# Designing a nanobody against a DUF4189 domain-containing protein

This site on a DUF4189 domain-containing protein from Cyanobacteriota posed a mixed chemical problem. Acidic side chains lay among tyrosines on a helix, while nearby strands exposed both bulky tryptophans and polar backbone. A nanobody had to cover hydrophobic surface without leaving buried charges or hydrogen-bonding groups unpaired. All structures and binding effects here were computed, not measured, and may be mistaken.

Target sequence: MFLSRFLTHWTSHFIFLGIFPLLSSGPVLAQNYFGAISYSPKTGTYGYSYDYSNQQAAINIAQNQCNQRSNGTGDCESLVWFSNACGSLAVASNGSYGSGWGENPDLAEYYAIDTCSDYGGYDCAVLETVCTSGTSF

Starting nanobody: QVQLVESGGGLVQAGGSLRLSCAASGIIFRRYYMGWYRQAPGKERELVAGILIIDGSTYYADSVKGRFTISRDNAKNTVYLQMNSLKPEDTAVYYCAAIDMSNSREDYWGQGTQVTVSS

The predicted pose of the binder on its target:
């Protein structure tokens, strides 16, 4: 089940990059729902998306939302994307931040905090967690 | 620099066993989902088994359940695929793959190791 979402990701990635996309007989894919998170370190604002039909659309929406909310600082970074899964953003008071993803909110939050801590945050806390449809938690 | 190095492939008779190894370097191991894929000539690559490094939870394709076991050794940054009761249809090139569960989301692949099961 957890791997089904990674299988869908891997299968979709593999099929999309395959030499013979028109003749691919890849597995019957479940409905894929995409999300993403973008962050402005200068302002502490962020954007996110969920339930988009493709990865690039999800990324673009999150980035545009971040740009709008940060009032044009120009420092929005696309941090993480996820499919049939959850993504999370964690921040610390010293300006460190990190993101992560996983099949459920707890995993996504764990990796976000772990990444934020590796960048020097001692008080990393989740700022936002977003899940798409198509999860089984 | 991330590297995945597979080993342990070879020729074996049907009913035999092999153990594949994938040693990872240049990564923070706990942050990865590790998987074994295989590809036989003329067929599409398929995921065989996977393991989430942080908690050890596993996945197996139906075709290998009960015969194959994936495991990890965190001290060595290594995953293993124990393959028992091998069948000729298990003949393929086996690839180790790693998915970053944090920032970047980059996928990494090993070069592959050949497994051949003779009848």
């Amino acid at each position: 089940m957890f791997l089904s979402r990674f299988l869908t990701h891997w299968t979709s990635h593999f099929i999309f990059l395959g030499i013979f996309p028109l003749l691919s007989s890849g597995p019957v894919l479940a409905q894929n729902y995409f999300g993403a998170i973008s962050y402005s370190p200068k302002t502490g604002t962020y954007g996110y998306s969920y339930d988009y039909s493709n990865q690039q659309a999800a990324i673009n929406i999150a980035q545009n939302q971040c740009n709008q909310r940060s009032n044009g600082t120009g420092d929005c970074e696309s941090l993480v994307w996820f499919s049939n899964a959850c993504g999370s953003l964690a921040v610390a008071s010293n300006g460190s931040y990190g993101s992560g993803w996983g099949e459920n909110p707890d995993l996504a939050e764990y990796y976000a905090i772990d990444t934020c801590s590796d960048y020097g945050g001692y008080d990393c806390a989740v700022l936002e967690t977003v899940c798409t449809s198509g999860t089984s938690f | 620099q991330v590297q995945l190095v597979e080993s342990g492939g070879g020729l074996v008779q049907a009913g035999g066993s092999l153990r594949l190894s994938c040693a990872a370097s240049g990564i923070i191991f706990r942050r990865y989902y590790m998987g074994w894929y295989r590809q036989a000539p003329g067929k599409e690559r398929e995921l065989v088994a996977g393991i989430l490094i942080i908690d050890g939870s596993t996945y197996y394709a139906d075709s290998v359940k009960g015969r194959f076991t994936i495991s990890r050794d965190n001290a060595k940054n290594t995953v293993y695929l124990q393959m028992n009761s091998l069948k000729p249809e298990d003949t393929a090139v086996y690839y180790c793959a790693a998915i970053d569960m944090s920032n970047s989301r980059e996928d990494y692949w090993g070069q592959g190791t050949q497994v051949t099961v003779s009848s």

Residues were numbered sequentially along each chain, without an antibody numbering scheme. Each candidate was made from the current lead and compared with it.

## Tyrosine in place of Arg30

Tyrosine in place of Arg30, in the binder's CDR1, was expected to reduce affinity sharply. The arginine had formed salt bridges with Asp114 and Asp118 on the target helix, which a neutral ring could not reproduce. That loss was a plausible cause, although the candidate could not be placed reliably. The starting design remained the lead.

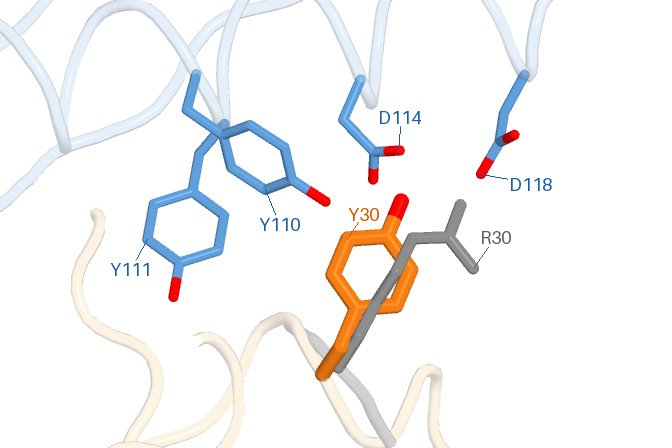
Tyrosine (orange) in place of Arg30 (gray), overlaid on the earlier pose, with target Tyr110, Tyr111, Asp114 and Asp118 in blue. These views use one predicted model apiece and draw its polar contacts as dashes; the discussion ignores those that don't recur across predictions.

## Arginine in place of Met101, tyrosine in place of Arg105

Together, arginine in place of Met101 and tyrosine in place of Arg105, both in CDR3, were expected to enhance affinity. Arg101 kept methionine's backbone pairing with target Trp101 and its packing against target Trp101 and Tyr111, while exchanging contact with target Phe6 for a salt bridge to Glu103.

Arg105 had rested against target Val80 and Trp81, hydrogen bonding to the latter's backbone. In a shifted pose, Tyr105 lay against target Ile59 and Trp81 and hydrogen bonded to Ser78. This comparison could not apportion credit, and both substitutions were carried forward.

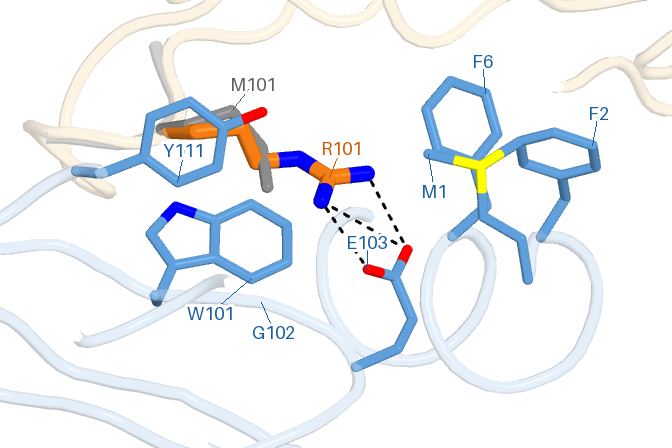
Arginine in place of Met101, with target residues including Phe6, Trp101, Glu103 and Tyr111.

## Tyrosine in place of Arg101, glutamine in place of Tyr105

A large reduction in affinity was expected from tyrosine in place of Arg101 with glutamine in place of Tyr105. Tyr101 retained the backbone pairing and added packing against target Gly102 and Leu107, but lost the salt bridge. Gln105 left the patch around target Trp81 and only grazed target Arg5, while binder Ser104 lost its backbone hydrogen bond to that tryptophan. The added packing apparently could not offset these losses, and the pair was dropped.

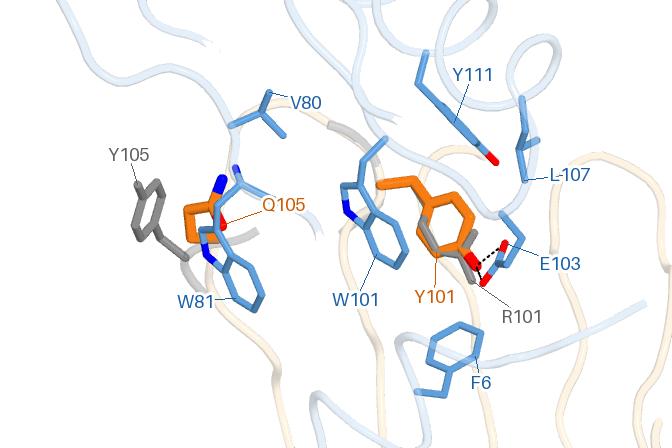
Tyrosine in place of Arg101 and glutamine in place of Tyr105, with target Trp81, Trp101, Glu103 and Tyr111.

## Asparagine in place of Asp107

Asparagine in place of Asp107, in CDR3, was expected to enhance affinity and joined the current lead. The aspartate had only brushed target His9, and asparagine made no lasting contact, so direct contacts did not explain the gain. The pose shifted and binder Ser104 gained a hydrogen bond to target Trp81. Removing a negative charge may also have suited this acidic target.

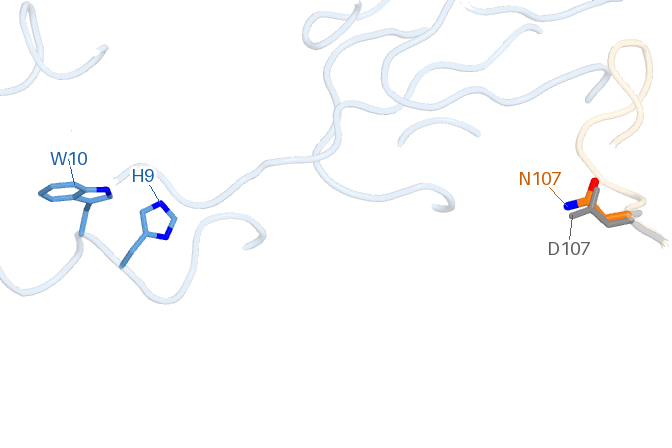
Asparagine in place of Asp107, with target His9 and Trp10.

## Valine in place of Tyr105

With valine in place of Tyr105, affinity was expected to fall steeply. Tyrosine had spanned target Ile59, Ser78 and Trp81 and hydrogen bonded to the serine. No dependable binding geometry emerged for valine, which probably lacked the necessary reach and had no hydroxyl to offer. Tyrosine stayed.

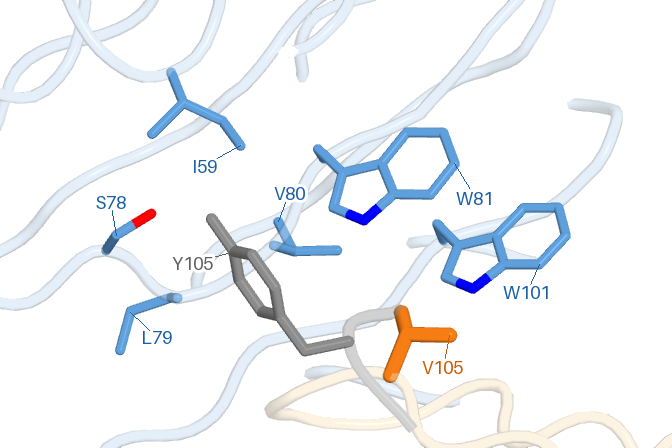
Valine in place of Tyr105, with target residues including Ile59, Ser78 and Trp81.

## Lysine in place of Arg31, leucine in place of Tyr105

Combining lysine in place of Arg31, in CDR1, with leucine in place of Tyr105 was expected to reduce affinity greatly. In a shifted pose, Lys31 preserved the salt bridges to target Asp114 and Asp118 and hydrogen bonded to Thr115, but lost arginine's packing along the helix and its bond to the target backbone. Leu105 touched only target Trp81. Either loss of fit could have mattered, and neither substitution was kept.

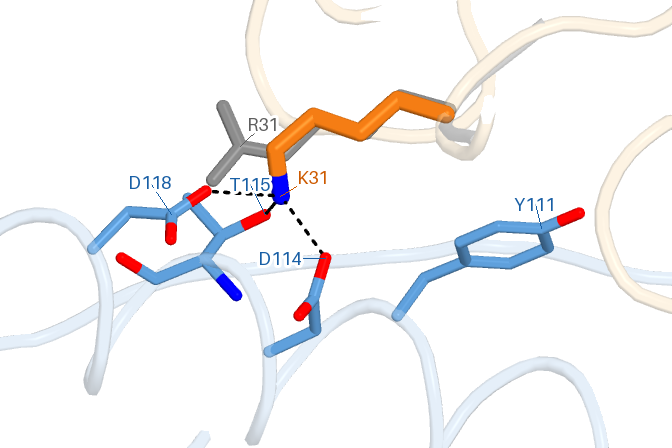
Lysine in place of Arg31, with the old binder overlaid on the new pose beside target Tyr111, Asp114, Thr115 and Asp118.

## Alanine in place of Asp100, aspartate in place of Ser102

The candidate with alanine in place of Asp100 and aspartate in place of Ser102 was expected to have much lower affinity. In the current lead, the backbones of these CDR3 residues hydrogen bonded to target Trp101 and Ser99, respectively. The candidate's placement was too uncertain to reveal a cause, though a carboxylate close to the target strand may have been costly to bury. The lead was unchanged.

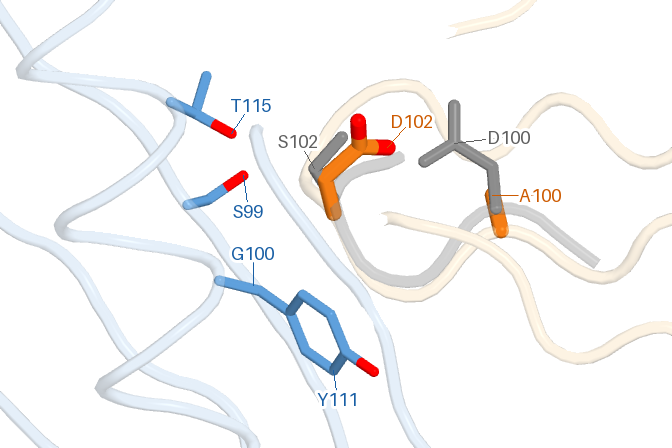
Aspartate in place of Ser102 and alanine in place of Asp100, overlaid on the earlier pose with target Ser99, Gly100, Tyr111 and Thr115.

## Arginine in place of Leu52

Arginine in place of Leu52, in CDR2, was expected to leave affinity about the same. It maintained contact with target Leu107 and added a salt bridge to target Glu103. As the pose moved, binder Ile54 met target Tyr111 and binder Ser102 met target Thr115. The cost of stripping water from the new charge may have cancelled these gains. Leucine was retained.

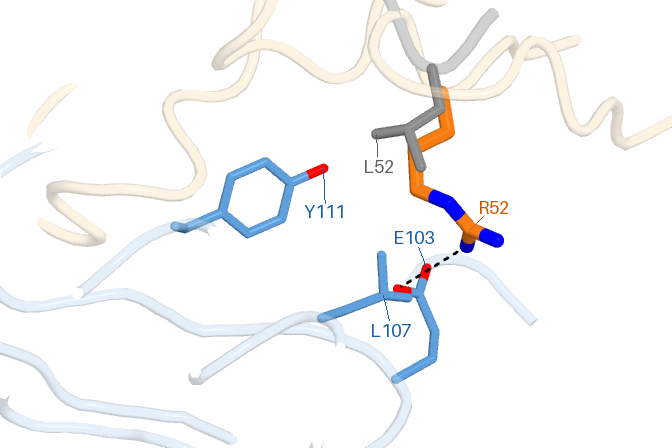
Arginine in place of Leu52, with target Glu103, Leu107 and Tyr111.

## Lysine in place of Arg101

Little change in affinity was expected from lysine in place of Arg101. Despite a pose shift, lysine preserved the backbone pairing with target Trp101 and lay against target Trp101 and Tyr111. The salt bridge to target Glu103 disappeared, suggesting that it had contributed little. The current lead kept arginine.

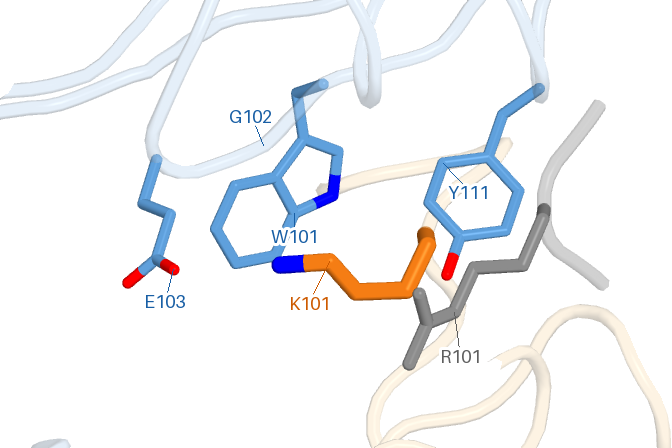
Lysine in place of Arg101, with target Trp101, Gly102, Glu103 and Tyr111.

## Leucine in place of Arg101, asparagine in place of Tyr105

Leucine in place of Arg101, paired with asparagine in place of Tyr105, was expected to reduce affinity severely and was not adopted. No trustworthy pose was obtained. Branched leucine may have fitted poorly against target Trp101 and Tyr111, or the small amide may have failed to cover target Ile59 and Trp81. The effects could not be separated.

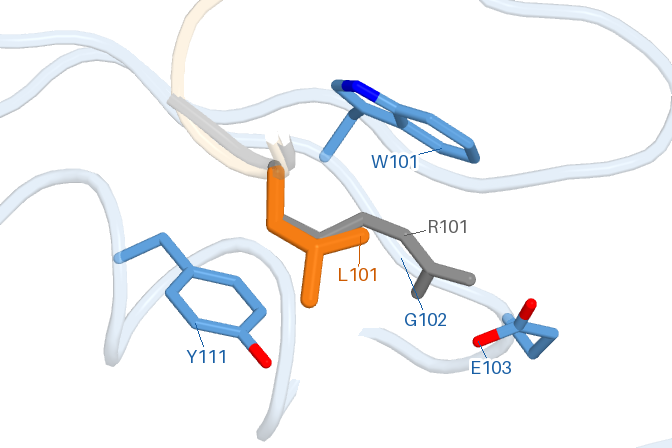
Leucine in place of Arg101, overlaid on the earlier pose with target Trp101, Gly102, Glu103 and Tyr111.

## Methionine in place of Arg101

Restoring methionine in place of Arg101 left expected affinity essentially unchanged, and arginine stayed. Methionine lost the salt bridge but held the backbone pairing and the contacts with target Trp101 and Tyr111. In the shifted pose, binder Tyr59 reached target Leu22, while binder Arg31 lost its packing against target Asp114. A long, flexible side chain seemed sufficient here regardless of charge, which pointed to binder Tyr105 as the likelier source of the earlier paired gain.

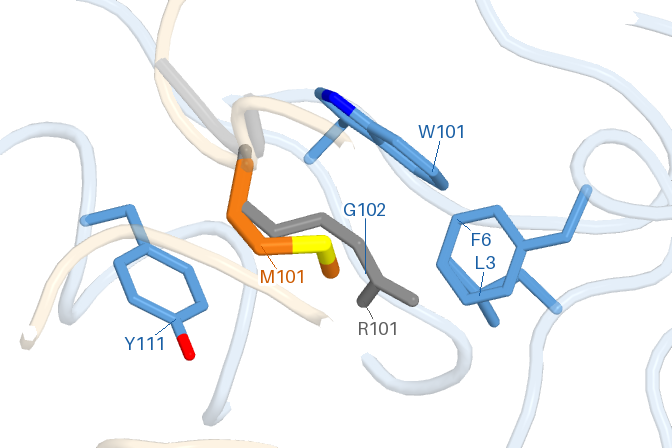
Methionine in place of Arg101, with the old binder overlaid on the new pose beside target Leu3, Phe6, Trp101 and Tyr111.

## Asparagine in place of Asp100

Enhanced affinity was expected with asparagine in place of Asp100, and this candidate became the current lead. The backbone hydrogen bond to target Trp101 persisted, while the pose adjusted and binder Ser102 gained a hydrogen bond to target Thr115. Asparagine preserved aspartate's approximate shape without its charge, which may have let CDR3 settle more comfortably near the acidic helix.

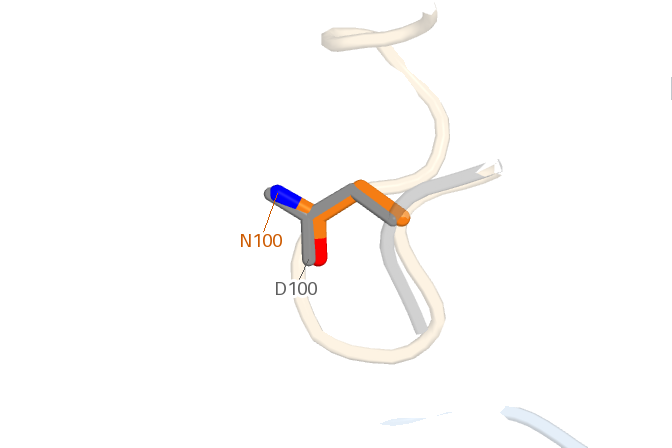
Asparagine in place of Asp100, with the old binder overlaid on the new pose and no target residue near enough to draw.

## Arginine in place of Tyr105, histidine in place of Asn107

Arginine in place of Tyr105 together with histidine in place of Asn107 was expected to reduce affinity markedly. Arg105 contacted target Trp81 and Trp101 but gave up tyrosine's hold on target Ile59, Ser78 and Leu79. His107, like asparagine, found no stable partner. As the pose shifted, binder Asn103 gained hydrogen bonds to target Ser99, but binder Ser102 and Ser104 lost their backbone bonds to the target strands. This was apparently a poor exchange, and the pair was discarded.

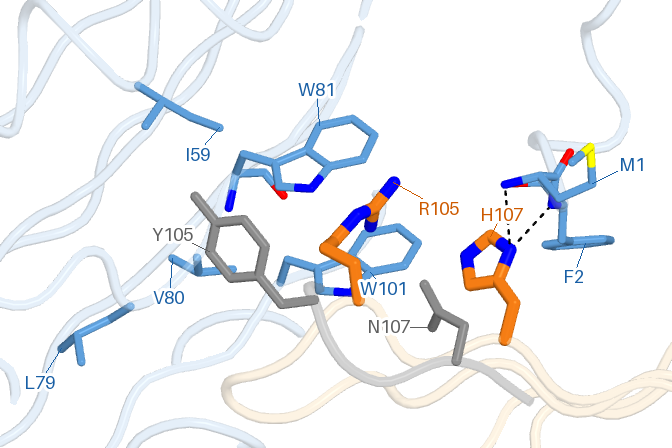
Arginine in place of Tyr105 and histidine in place of Asn107, with target Ile59, Leu79, Trp81 and Trp101.

## Leucine in place of Tyr59

Leucine in place of Tyr59, in the binder's CDR2, was expected to have little effect on affinity. The pose moved, but neither side chain engaged the target consistently, which probably explained the tolerance. The current lead kept tyrosine.

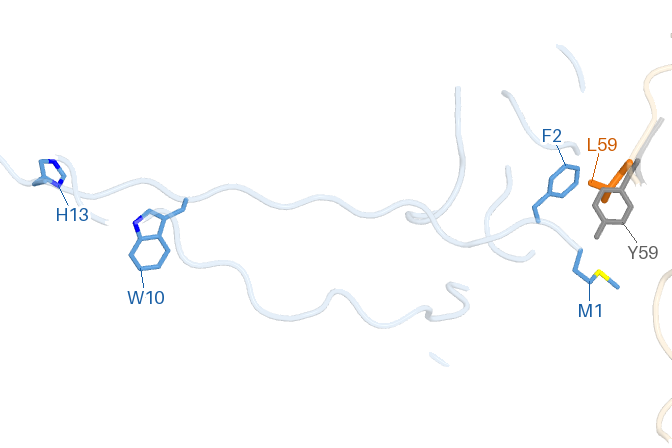
Leucine in place of Tyr59, with target Met1, Phe2, Trp10 and His13.

## Arginine in place of Tyr105

On its own, arginine in place of Tyr105 was expected to reduce affinity sharply, and it was rejected. Tyrosine had covered target Ile59, Ser78, Leu79 and Trp81, whereas arginine merely skimmed the serine. In the altered pose, binder Ser104 lost hydrogen bonds to target Trp81, and binder Arg31 lost packing against target Asp114. The ring therefore seemed both to fill its own patch and to steady the neighbouring loop.

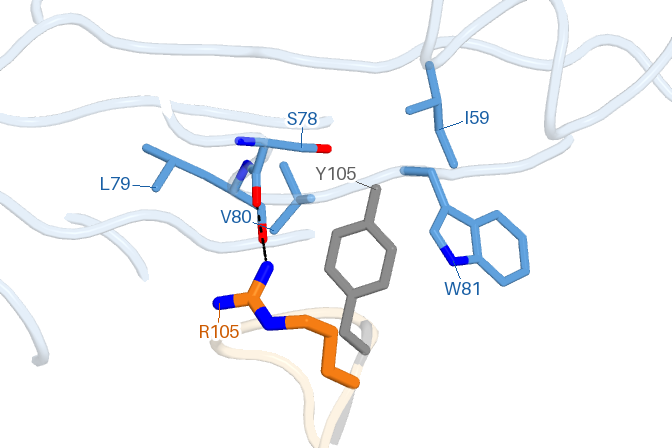
Arginine in place of Tyr105, with target Ile59, Ser78, Leu79, Val80 and Trp81.

## The final design and what the predictions favored

The best design carried asparagine in place of Asp100, arginine in place of Met101, tyrosine in place of Arg105 and asparagine in place of Asp107. Together these were expected to enhance affinity greatly over the start, and the interface was modelled with confidence.

Final nanobody: QVQLVESGGGLVQAGGSLRLSCAASGIIFRRYYMGWYRQAPGKERELVAGILIIDGSTYYADSVKGRFTISRDNAKNTVYLQMNSLKPEDTAVYYCAAINRSNSYENYWGQGTQVTVSS

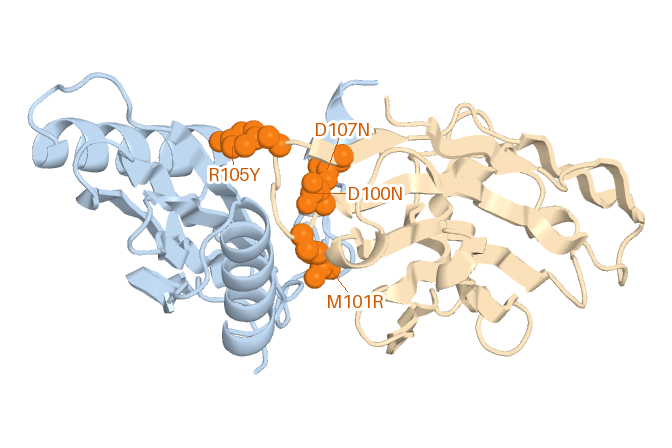
The final complex, with the target pale blue, the binder pale orange and the substituted side chains as orange spheres.

The predictions most clearly favored tyrosine at binder position 105, with a ring to lie against target Ile59 and Trp81 and a hydroxyl available for hydrogen bonding. Every candidate that removed it fared far worse, although only valine and arginine were tested alone. At binder position 101, long, flexible arginine, lysine and methionine served about equally, each lying against target Trp101 and Tyr111 while the backbone paired with the strand. Binder Asn100, Ser102 and Ser104 extended the hydrogen bonding along the strands.

Against the helix, the predictions favored keeping binder Arg30 opposite target Asp114 and Asp118. Binder Arg31 shared those partners but was never changed alone, and binder Leu52 and Ile54 supplied hydrophobic contact. Positions 52 and 59 of the binder tolerated the substitutions tried without benefit, while neutral asparagine was preferred to aspartate at its positions 100 and 107. Overall, the predictions argued against acidic side chains at the CDR3 positions tested, against giving up the CDR1 salt bridges, and against replacing the binder's Tyr105.